Student: The target is a bacterial polymerase beta nucleotidyltransferase domain-containing protein: MDYTHTDGLTDKDRQQIREVFASFPQVKQAILYGSRALGRYHSGSDIDLTLILNKGSMLDLTALNQISEALDDLLLPYEIDLSIFEDIDNAELKEHINRVGVIFYN

The starting nanobody, numbered sequentially, is: QVQLVESGGGLVQSGDSLRLSCTASGRLSGFKLLGWYRQAPGKRRELVADIMGDGGTNYADSVKGRFTISRDNTKDTVYLQMNSLKPEDTAVYYCNAVSRRNYPSYWGKGTQVTVSS

Folding the sequences together gives this model.
């Protein structure tokens, strides 16, 4: 399900980020949460993304670093906070993501 | 270890306003997510509002338009402005702070809000 364009990103920046995820077959979905998902961002707001992996897939440290480096190489004027949803242990953060998260990449 | 201290609760009448404060013993800017939860007698604890480190806010449907969460990083304090209070808002209100994805949240001890009809 695509969300509305309330995240404050240009179409080009959004597509570039999605293309990075598409190059890693372990990634099933990327979920946007936080201020940009809520439409409550400012120009310095982080891009908060958490990944859902395909069943049976794992991202080792090397693969996760490669995704992070590919995102950094886009030279976007944003900080991207990247995590794997299954690895999040904090219950309040997981519930926040479940309440406000929107599918960014599918 | 970070401690959270709530204040501002009390007994008020329906339609009144209250402002809750939650002051952290550490820097508030280091928390990824801050929130207010409440628990009424016999009910489960529920989210009232949360705020991201960069200011994004989210509210429970039952309080939208009446409550406002905000933060002041210079005072290491998060606020909950509660307007048009109703008896169903009666609860113990807890401050919650998330520092890291893989670390338990910090919780305050709570402050009682009682709204009489």
């Amino acid at each position: 399900m695509d969300y509305t364009h309330t995240d404050g990103l240009t179409d080009k920046d959004r597509q570039q980020i999605r293309e990075v995820f598409a190059s890693f077959p372990q990634v099933k979905q990327a979920i946007l949460y936080g201020s940009r998902a809520l439409g409550r961002y400012h120009s310095g707001s982080d891009i908060d993304l958490t990944l859902i992996l395909n069943k049976g897939s794992m991202l080792d440290l090397t693969a996760l670093n490669q995704i992070s480096e590919a995102l950094d190489d886009l030279l976007l004027p944003y900080e991207i906070d990247l995590s794997i949803f299954e690895d999040i242990d904090n219950a309040e953060l997981k519930e926040h993501i479940n309440r406000v998260g929107v599918i960014f990449y599918n | 270890q970070v401690q959270l201290v709530e204040s501002g609760g009390g007994l008020v009448q329906s339609g009144d306003s209250l402002r809750l404060s939650c002051t952290a013993s550490g820097r508030l800017s280091g928390f990824k997510l801050l929130g207010w939860y409440r628990q009424a007698p016999g009910k489960r604890r529920e989210l009232v509002a949360d705020i991201m480190g960069d200011g994004g806010t989210n509210y429970a449907d039952s309080v939208k338009g009446r409550f406002t969460i905000s933060r002041d990083n210079t005072k290491d304090t998060v606020y909950l402005q509660m307007n048009s209070l109703k008896p169903e808002d009666t609860a113990v209100y807890y401050c919650n702070a998330v520092s890291r994805r893989n670390y338990p949240s910090y919780w305050g001890k709570g402050t009682q809000v009682t709204v009489s009809s």

Tutor: Every structure and binding outcome here comes from computation, not experiment.

Student: Would L33D with D50E mature affinity?

Tutor: No, predicted affinity erodes sharply. The binder's Leu33 in CDR1 rests against target Leu93 and His96, while Asp50 in CDR2 hydrogen-bonds to His96 and forms a salt bridge with target Arg99. The variant cannot be placed reliably. Burying a charge where leucine sat may be costly, but the swaps aren't tested separately.

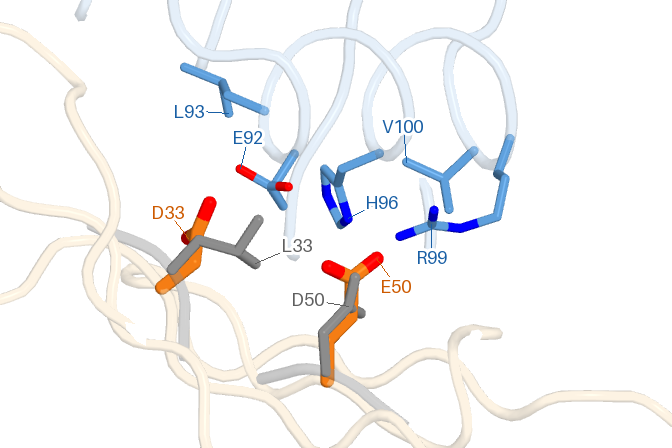
L33D and D50E overlaid on the parent's pose near target Leu93, His96 and Arg99, with old side chains gray, new ones orange and target residues blue. Dashes in these pictures mark polar contacts in a single prediction; the text goes by what most predictions agree on, which may be fewer bonds.

Student: Would R101K outcompete the parent?

Tutor: Plausibly not; they look evenly matched in the predictions. At this CDR3 position, either long, positive side chain pairs with target Asp81 and lies along Ser83 and Ile88, while the backbone bonds to Asp89 and Asn90. Lysine also reaches target Leu93, but the parent stays.

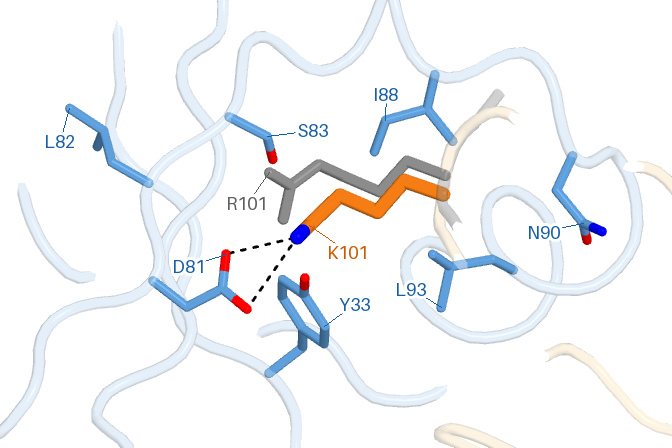
R101K with target Asp81, Ser83, Ile88 and Leu93.

Student: How would you characterise N96V?

Tutor: Impaired binding is predicted. The binder's Asn96 in CDR3 only grazes target Glu92, yet valine leaves the pose uncertain. So faint a contact doesn't explain the loss.

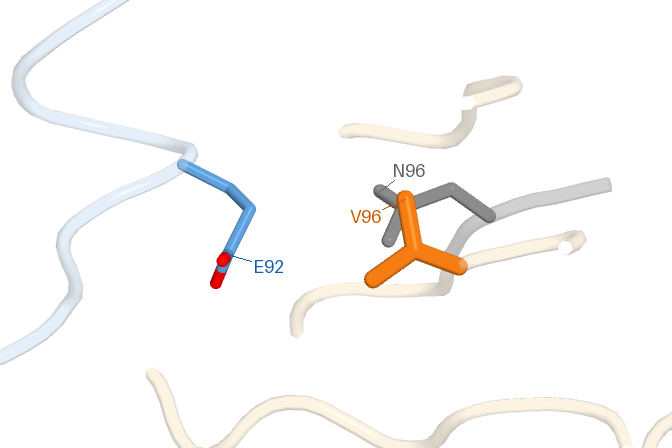
N96V beside target Glu92.

Student: Do N96S and R100P together increase binding, decrease it or leave it unchanged?

Tutor: Predicted binding decreases greatly, and no dependable pose emerges. The binder's Asn96 and Arg100 merely brush target Glu92 and Asn90, respectively. Proline might distort CDR3, but either swap could be responsible.

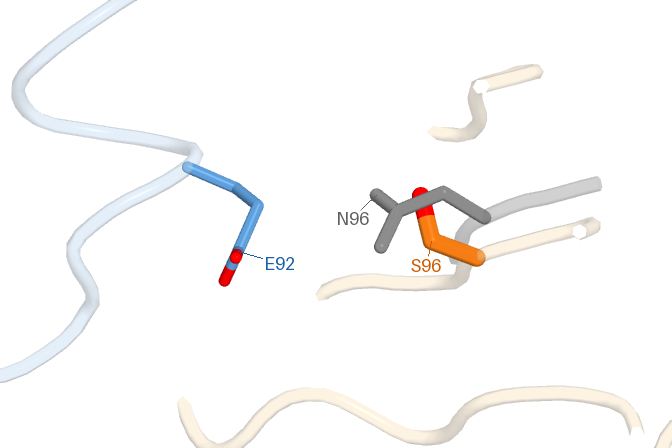
N96S beside target Glu92.

Student: Is G55Q an affinity-maturing swap?

Tutor: Yes, predicted affinity improves, making this the new parent. Gly55 in CDR2 hardly meets target Ser35 and Arg40, whereas glutamine lies against Arg40, plausibly adding useful polar surface. The binder's Lys32 also gains a salt bridge to target Asp46, though its Asp54 loses hydrogen bonds to target Ser35 and Ser45.

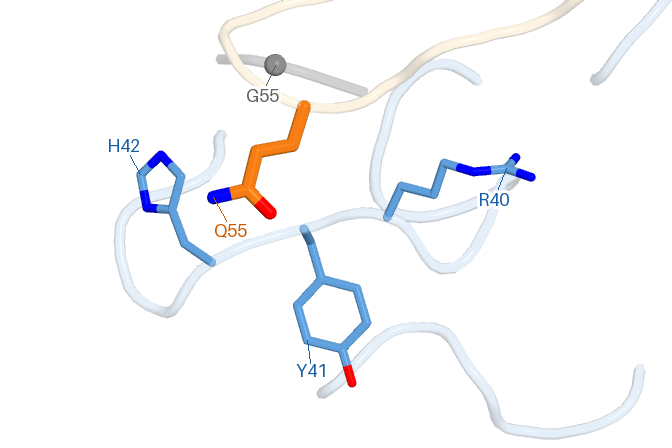
G55Q near target Arg40, Tyr41 and His42.

Student: Would D54G with G56S outcompete that parent?

Tutor: No, it is predicted to lose badly. In CDR2, position 54 gives up its faint touch on target His42. Ser56 hydrogen-bonds to the backbone of target Ser35, which glycine only skimmed, but binder Asn58 loses target Leu38. Moving a glycine may reshape the loop, though neither swap can be singled out.

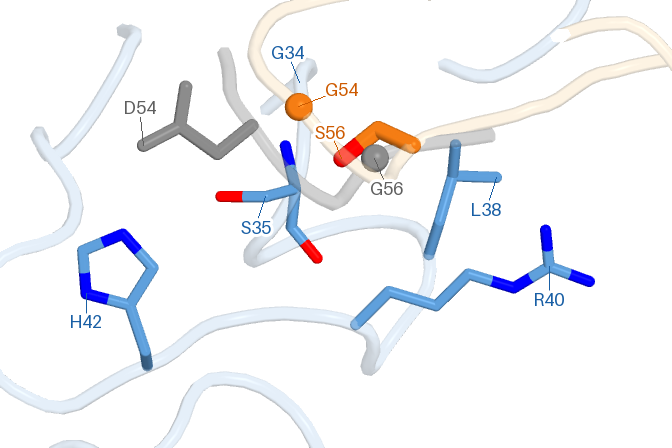
D54G and G56S near target Ser35, Leu38, Arg40 and His42.

Student: What is the outcome of N58E with R101K?

Tutor: Improved binding is predicted, and both are carried forward. Asn58 in CDR2 touches target Leu38 and Val100; glutamate keeps Val100 and forms a salt bridge with target Arg99. Lys101 retains arginine's contacts except a hydrogen bond to the backbone of target Leu82. Since R101K alone was neutral earlier, the new charge pair is the likelier cause.

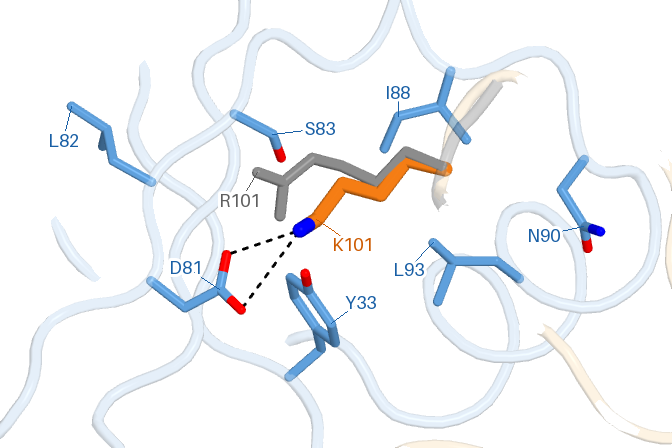
R101K with target Asp81, Leu82, Ser83 and Ile88.

Student: How would you classify V98E?

Tutor: As a large decrease in predicted binding. Val98 in CDR3 sits against target Asn90. Glutamate adds a hydrogen bond there but brings its negative charge close to target Glu92, and repulsion probably outweighs the gain.

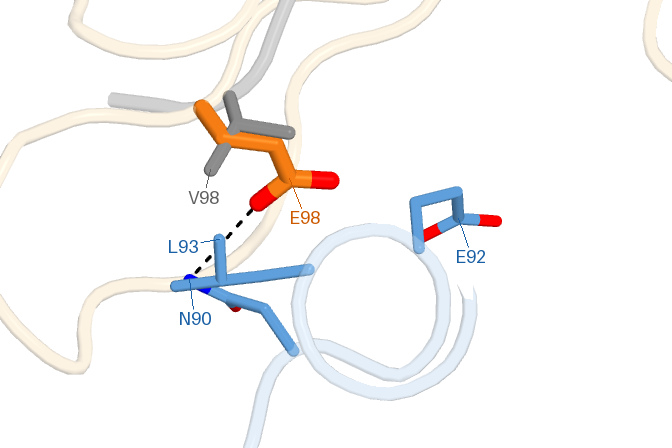
V98E near target Asn90, Glu92 and Leu93.

Student: Would S105N mature affinity?

Tutor: No, modelled affinity erodes. Ser105 in CDR3 hydrogen-bonds to target Asn90 and Glu92. Asparagine keeps these bonds and leans on Asn90, but binder Lys32 loses target Asp46, and binder Asp50 loses target His96. The extra bulk may shift the binder.

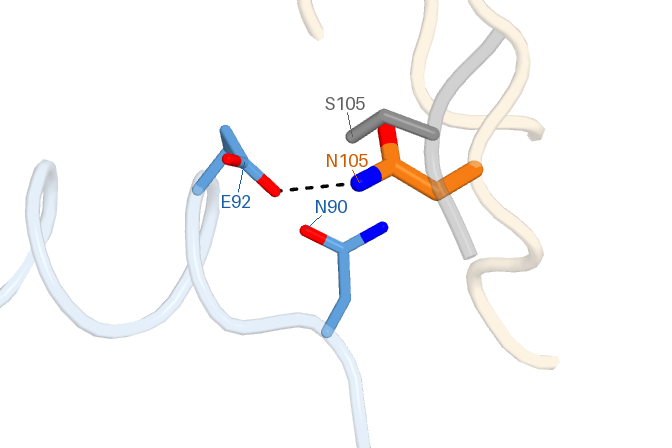
S105N beside target Asn90 and Glu92.

Student: Could S105P beat the parent?

Tutor: No, it is expected to lose by a wide margin. Proline touches target Asn90 but has neither a hydroxyl nor a backbone NH to donate, and serine's hydrogen bonds disappear.

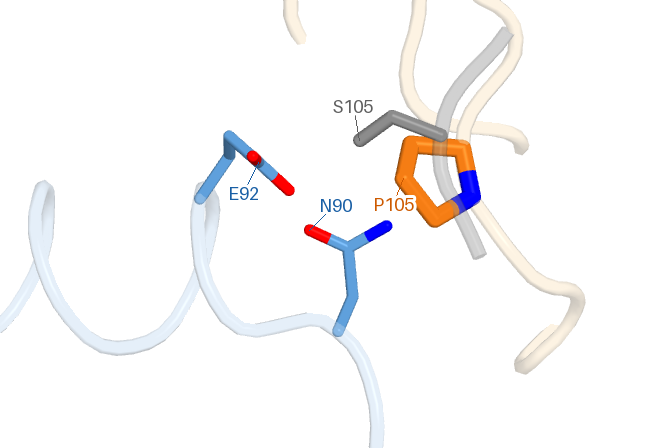
S105P beside target Asn90 and Glu92.

Student: How does S105A fare?

Tutor: Predicted binding is severely impaired. Alanine removes just the hydroxyl, yet only glancing contact with target Asn90 and Glu92 remains, and binder Lys101 loses its bridge to target Asp81. Smallness alone seems insufficient.

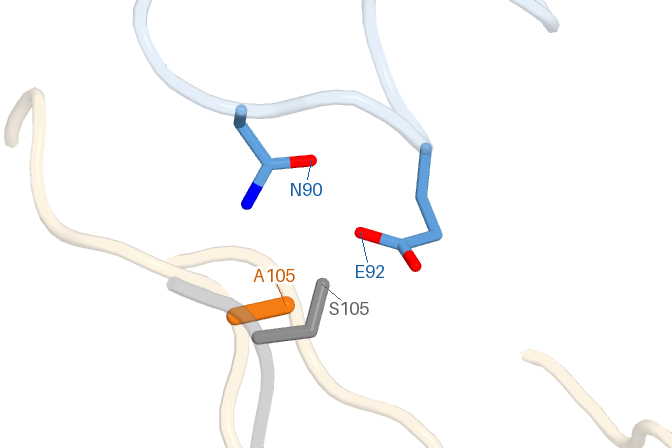
S105A beside target Asn90 and Glu92.

Student: Does M52F raise binding, lower it or leave it unchanged?

Tutor: It raises predicted binding and joins the parent. Met52 in CDR2 lies against target Tyr33, Gly34 and His96; phenylalanine keeps those and reaches target Asp48. Its broad, rigid ring probably fills the space better, although binder Asp50 loses its bond to His96 and binder Glu58 leaves target Val100.

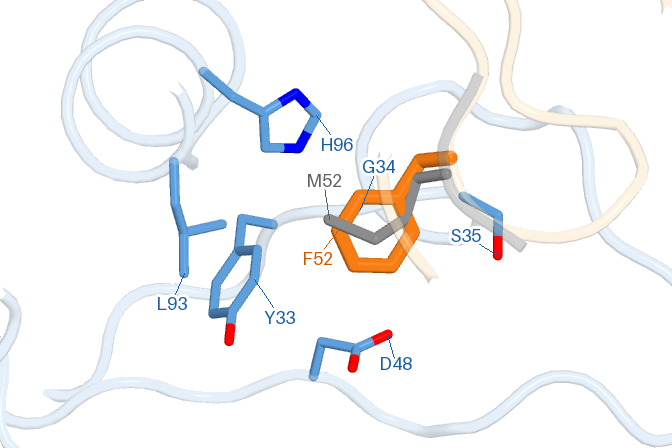
M52F among target Tyr33, Gly34, Asp48 and His96.

Student: Would G56K count as affinity maturation?

Tutor: No, computed affinity drops steeply. The binder's Gly56 now shares a backbone hydrogen bond with target Arg40. Lysine presses against target Ser35 and Arg40 without that bond, and the binder's Lys32 and Lys101 lose their bridges to target Asp46 and Asp81, respectively. With the earlier serine variant, this suggests a turn that prefers glycine.

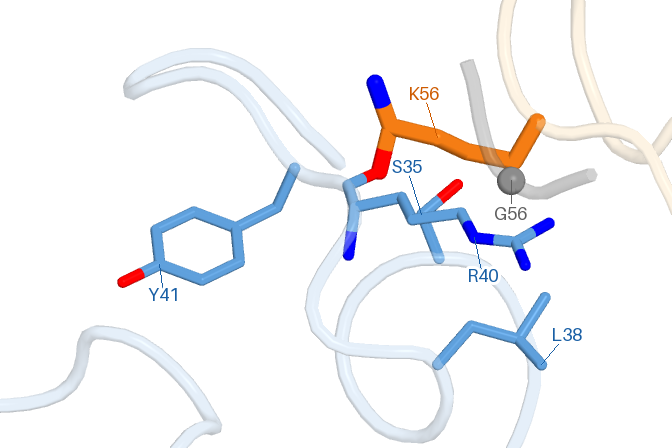
G56K near target Ser35, Leu38, Arg40 and Tyr41.

Student: Would N102D outcompete the parent?

Tutor: Plausibly not; the prediction has them level, so the parent stays. Either residue at this CDR3 position only skirts target Asp87 and Asp89, perhaps too loosely for the added charge to matter.

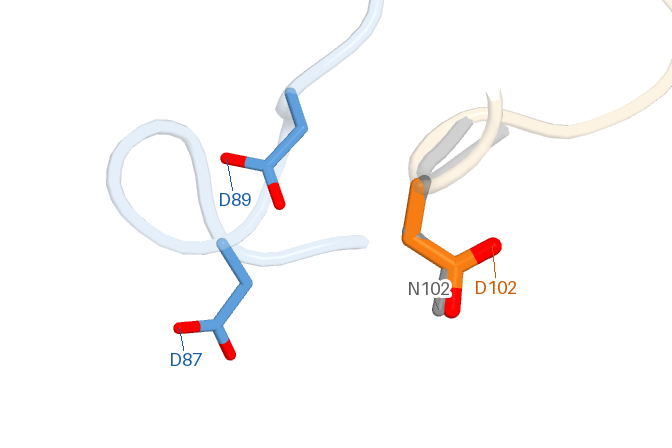
N102D near target Asp87 and Asp89.

Student: How would you describe N96P?

Tutor: It impairs predicted binding. The binder's light touch on target Glu92 gives way to no consistent contact. As with the other variants here, contacts explain little; asparagine may support the base of CDR3.

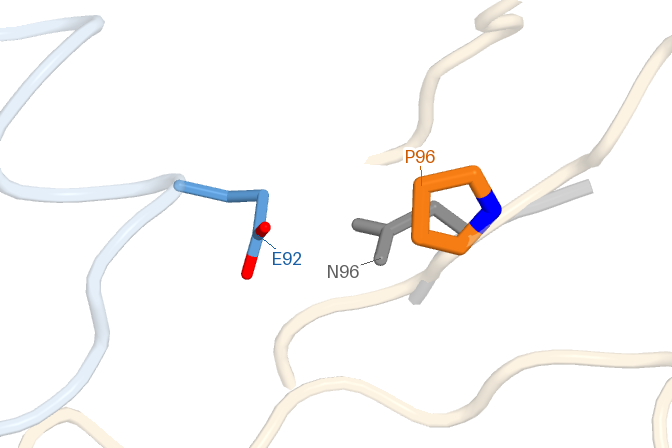
N96P beside target Glu92.

Student: Where would you class S105K?

Tutor: Under greatly decreased predicted binding. Lysine might seem to complement target Glu92, but it scarcely reaches either that residue or Asn90, and serine's hydrogen bonds are gone. It is probably too long for the spot.

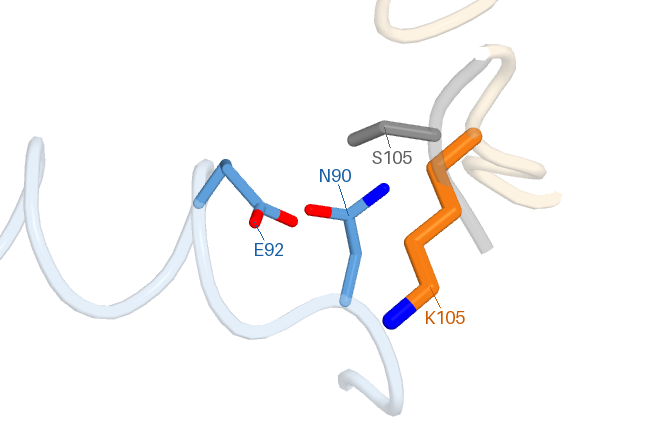
S105K beside target Asn90 and Glu92.

Student: Does T57M mature affinity?

Tutor: No, predicted affinity stays flat, and the swap isn't kept. Threonine and methionine at this CDR2 position both just brush target Leu38 and Arg40, so the longer chain apparently finds little to grip.

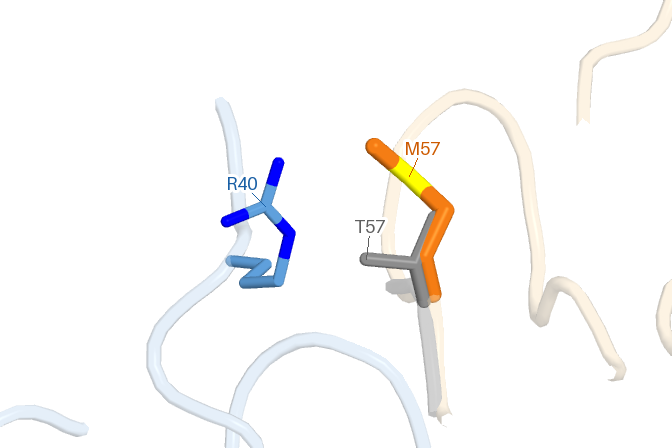
T57M near target Arg40.

Student: Would Y103L win against the parent?

Tutor: Plausibly not; a tie is predicted, and tyrosine stays. This CDR3 residue hydrogen-bonds to target Asn90 through its backbone, which leucine does equally well.

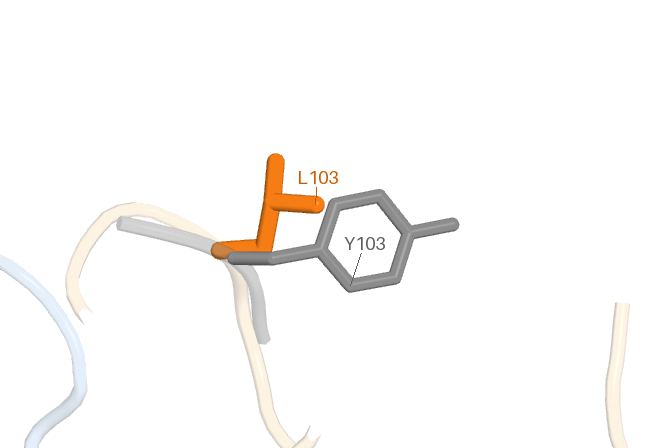
Y103L, with no target residue close enough to draw.

Student: What is the binding outcome of S105H?

Tutor: Strongly impaired, as modelled. Histidine keeps hydrogen bonds to target Asn90 and Glu92 and rests on Asn90, but the binder's Lys32 and Lys101 lose their bridges to target Asp46 and Asp81, respectively. As with asparagine, a larger polar group seems to bond at the expense of fit elsewhere.

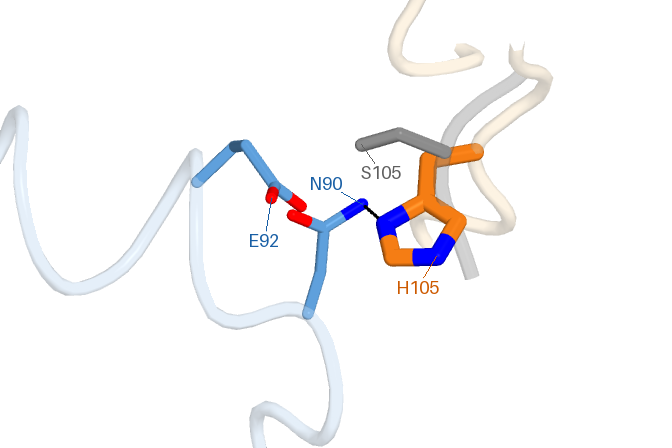
S105H beside target Asn90 and Glu92.

Student: Which design comes out best?

Tutor: The one carrying M52F, G55Q, N58E and R101K. It has a confidently modelled interface and is predicted to bind far better than the start: QVQLVESGGGLVQSGDSLRLSCTASGRLSGFKLLGWYRQAPGKRRELVADIFGDQGTEYADSVKGRFTISRDNTKDTVYLQMNSLKPEDTAVYYCNAVSRKNYPSYWGKGTQVTVSS

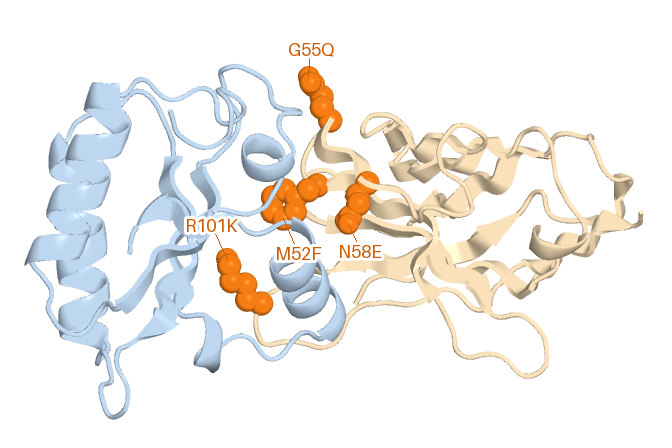
The final complex, target pale blue and binder pale orange, with side chains changed from the start as orange spheres.

Student: So what does this target want from a binder?

Tutor: The predictions favor complementary charges: binder Lys32 against target Asp46, Asp48 and Asp81, lysine or arginine at 101 against Asp81, and binder Asp50 and Glu58 against target Arg99. They favor nonpolar cover for target His96, from Leu33 and an aromatic ring at binder position 52. The target's Arg40 to His42 loop suits a binder with polar Gln55 and compact Gly56.

Target Asn90 and Glu92 are best met by the small hydroxyl of binder Ser105, alongside uncharged Val98, the framework's Tyr37 and Trp107, and CDR3 backbone bonds to Asn90. Binder positions 57, 102 and 103 tolerate the swaps tried. The predictions argue against replacing the binder's Ser105, Gly56 or Asn96, and against placing a negative charge at 98, next to target Glu92.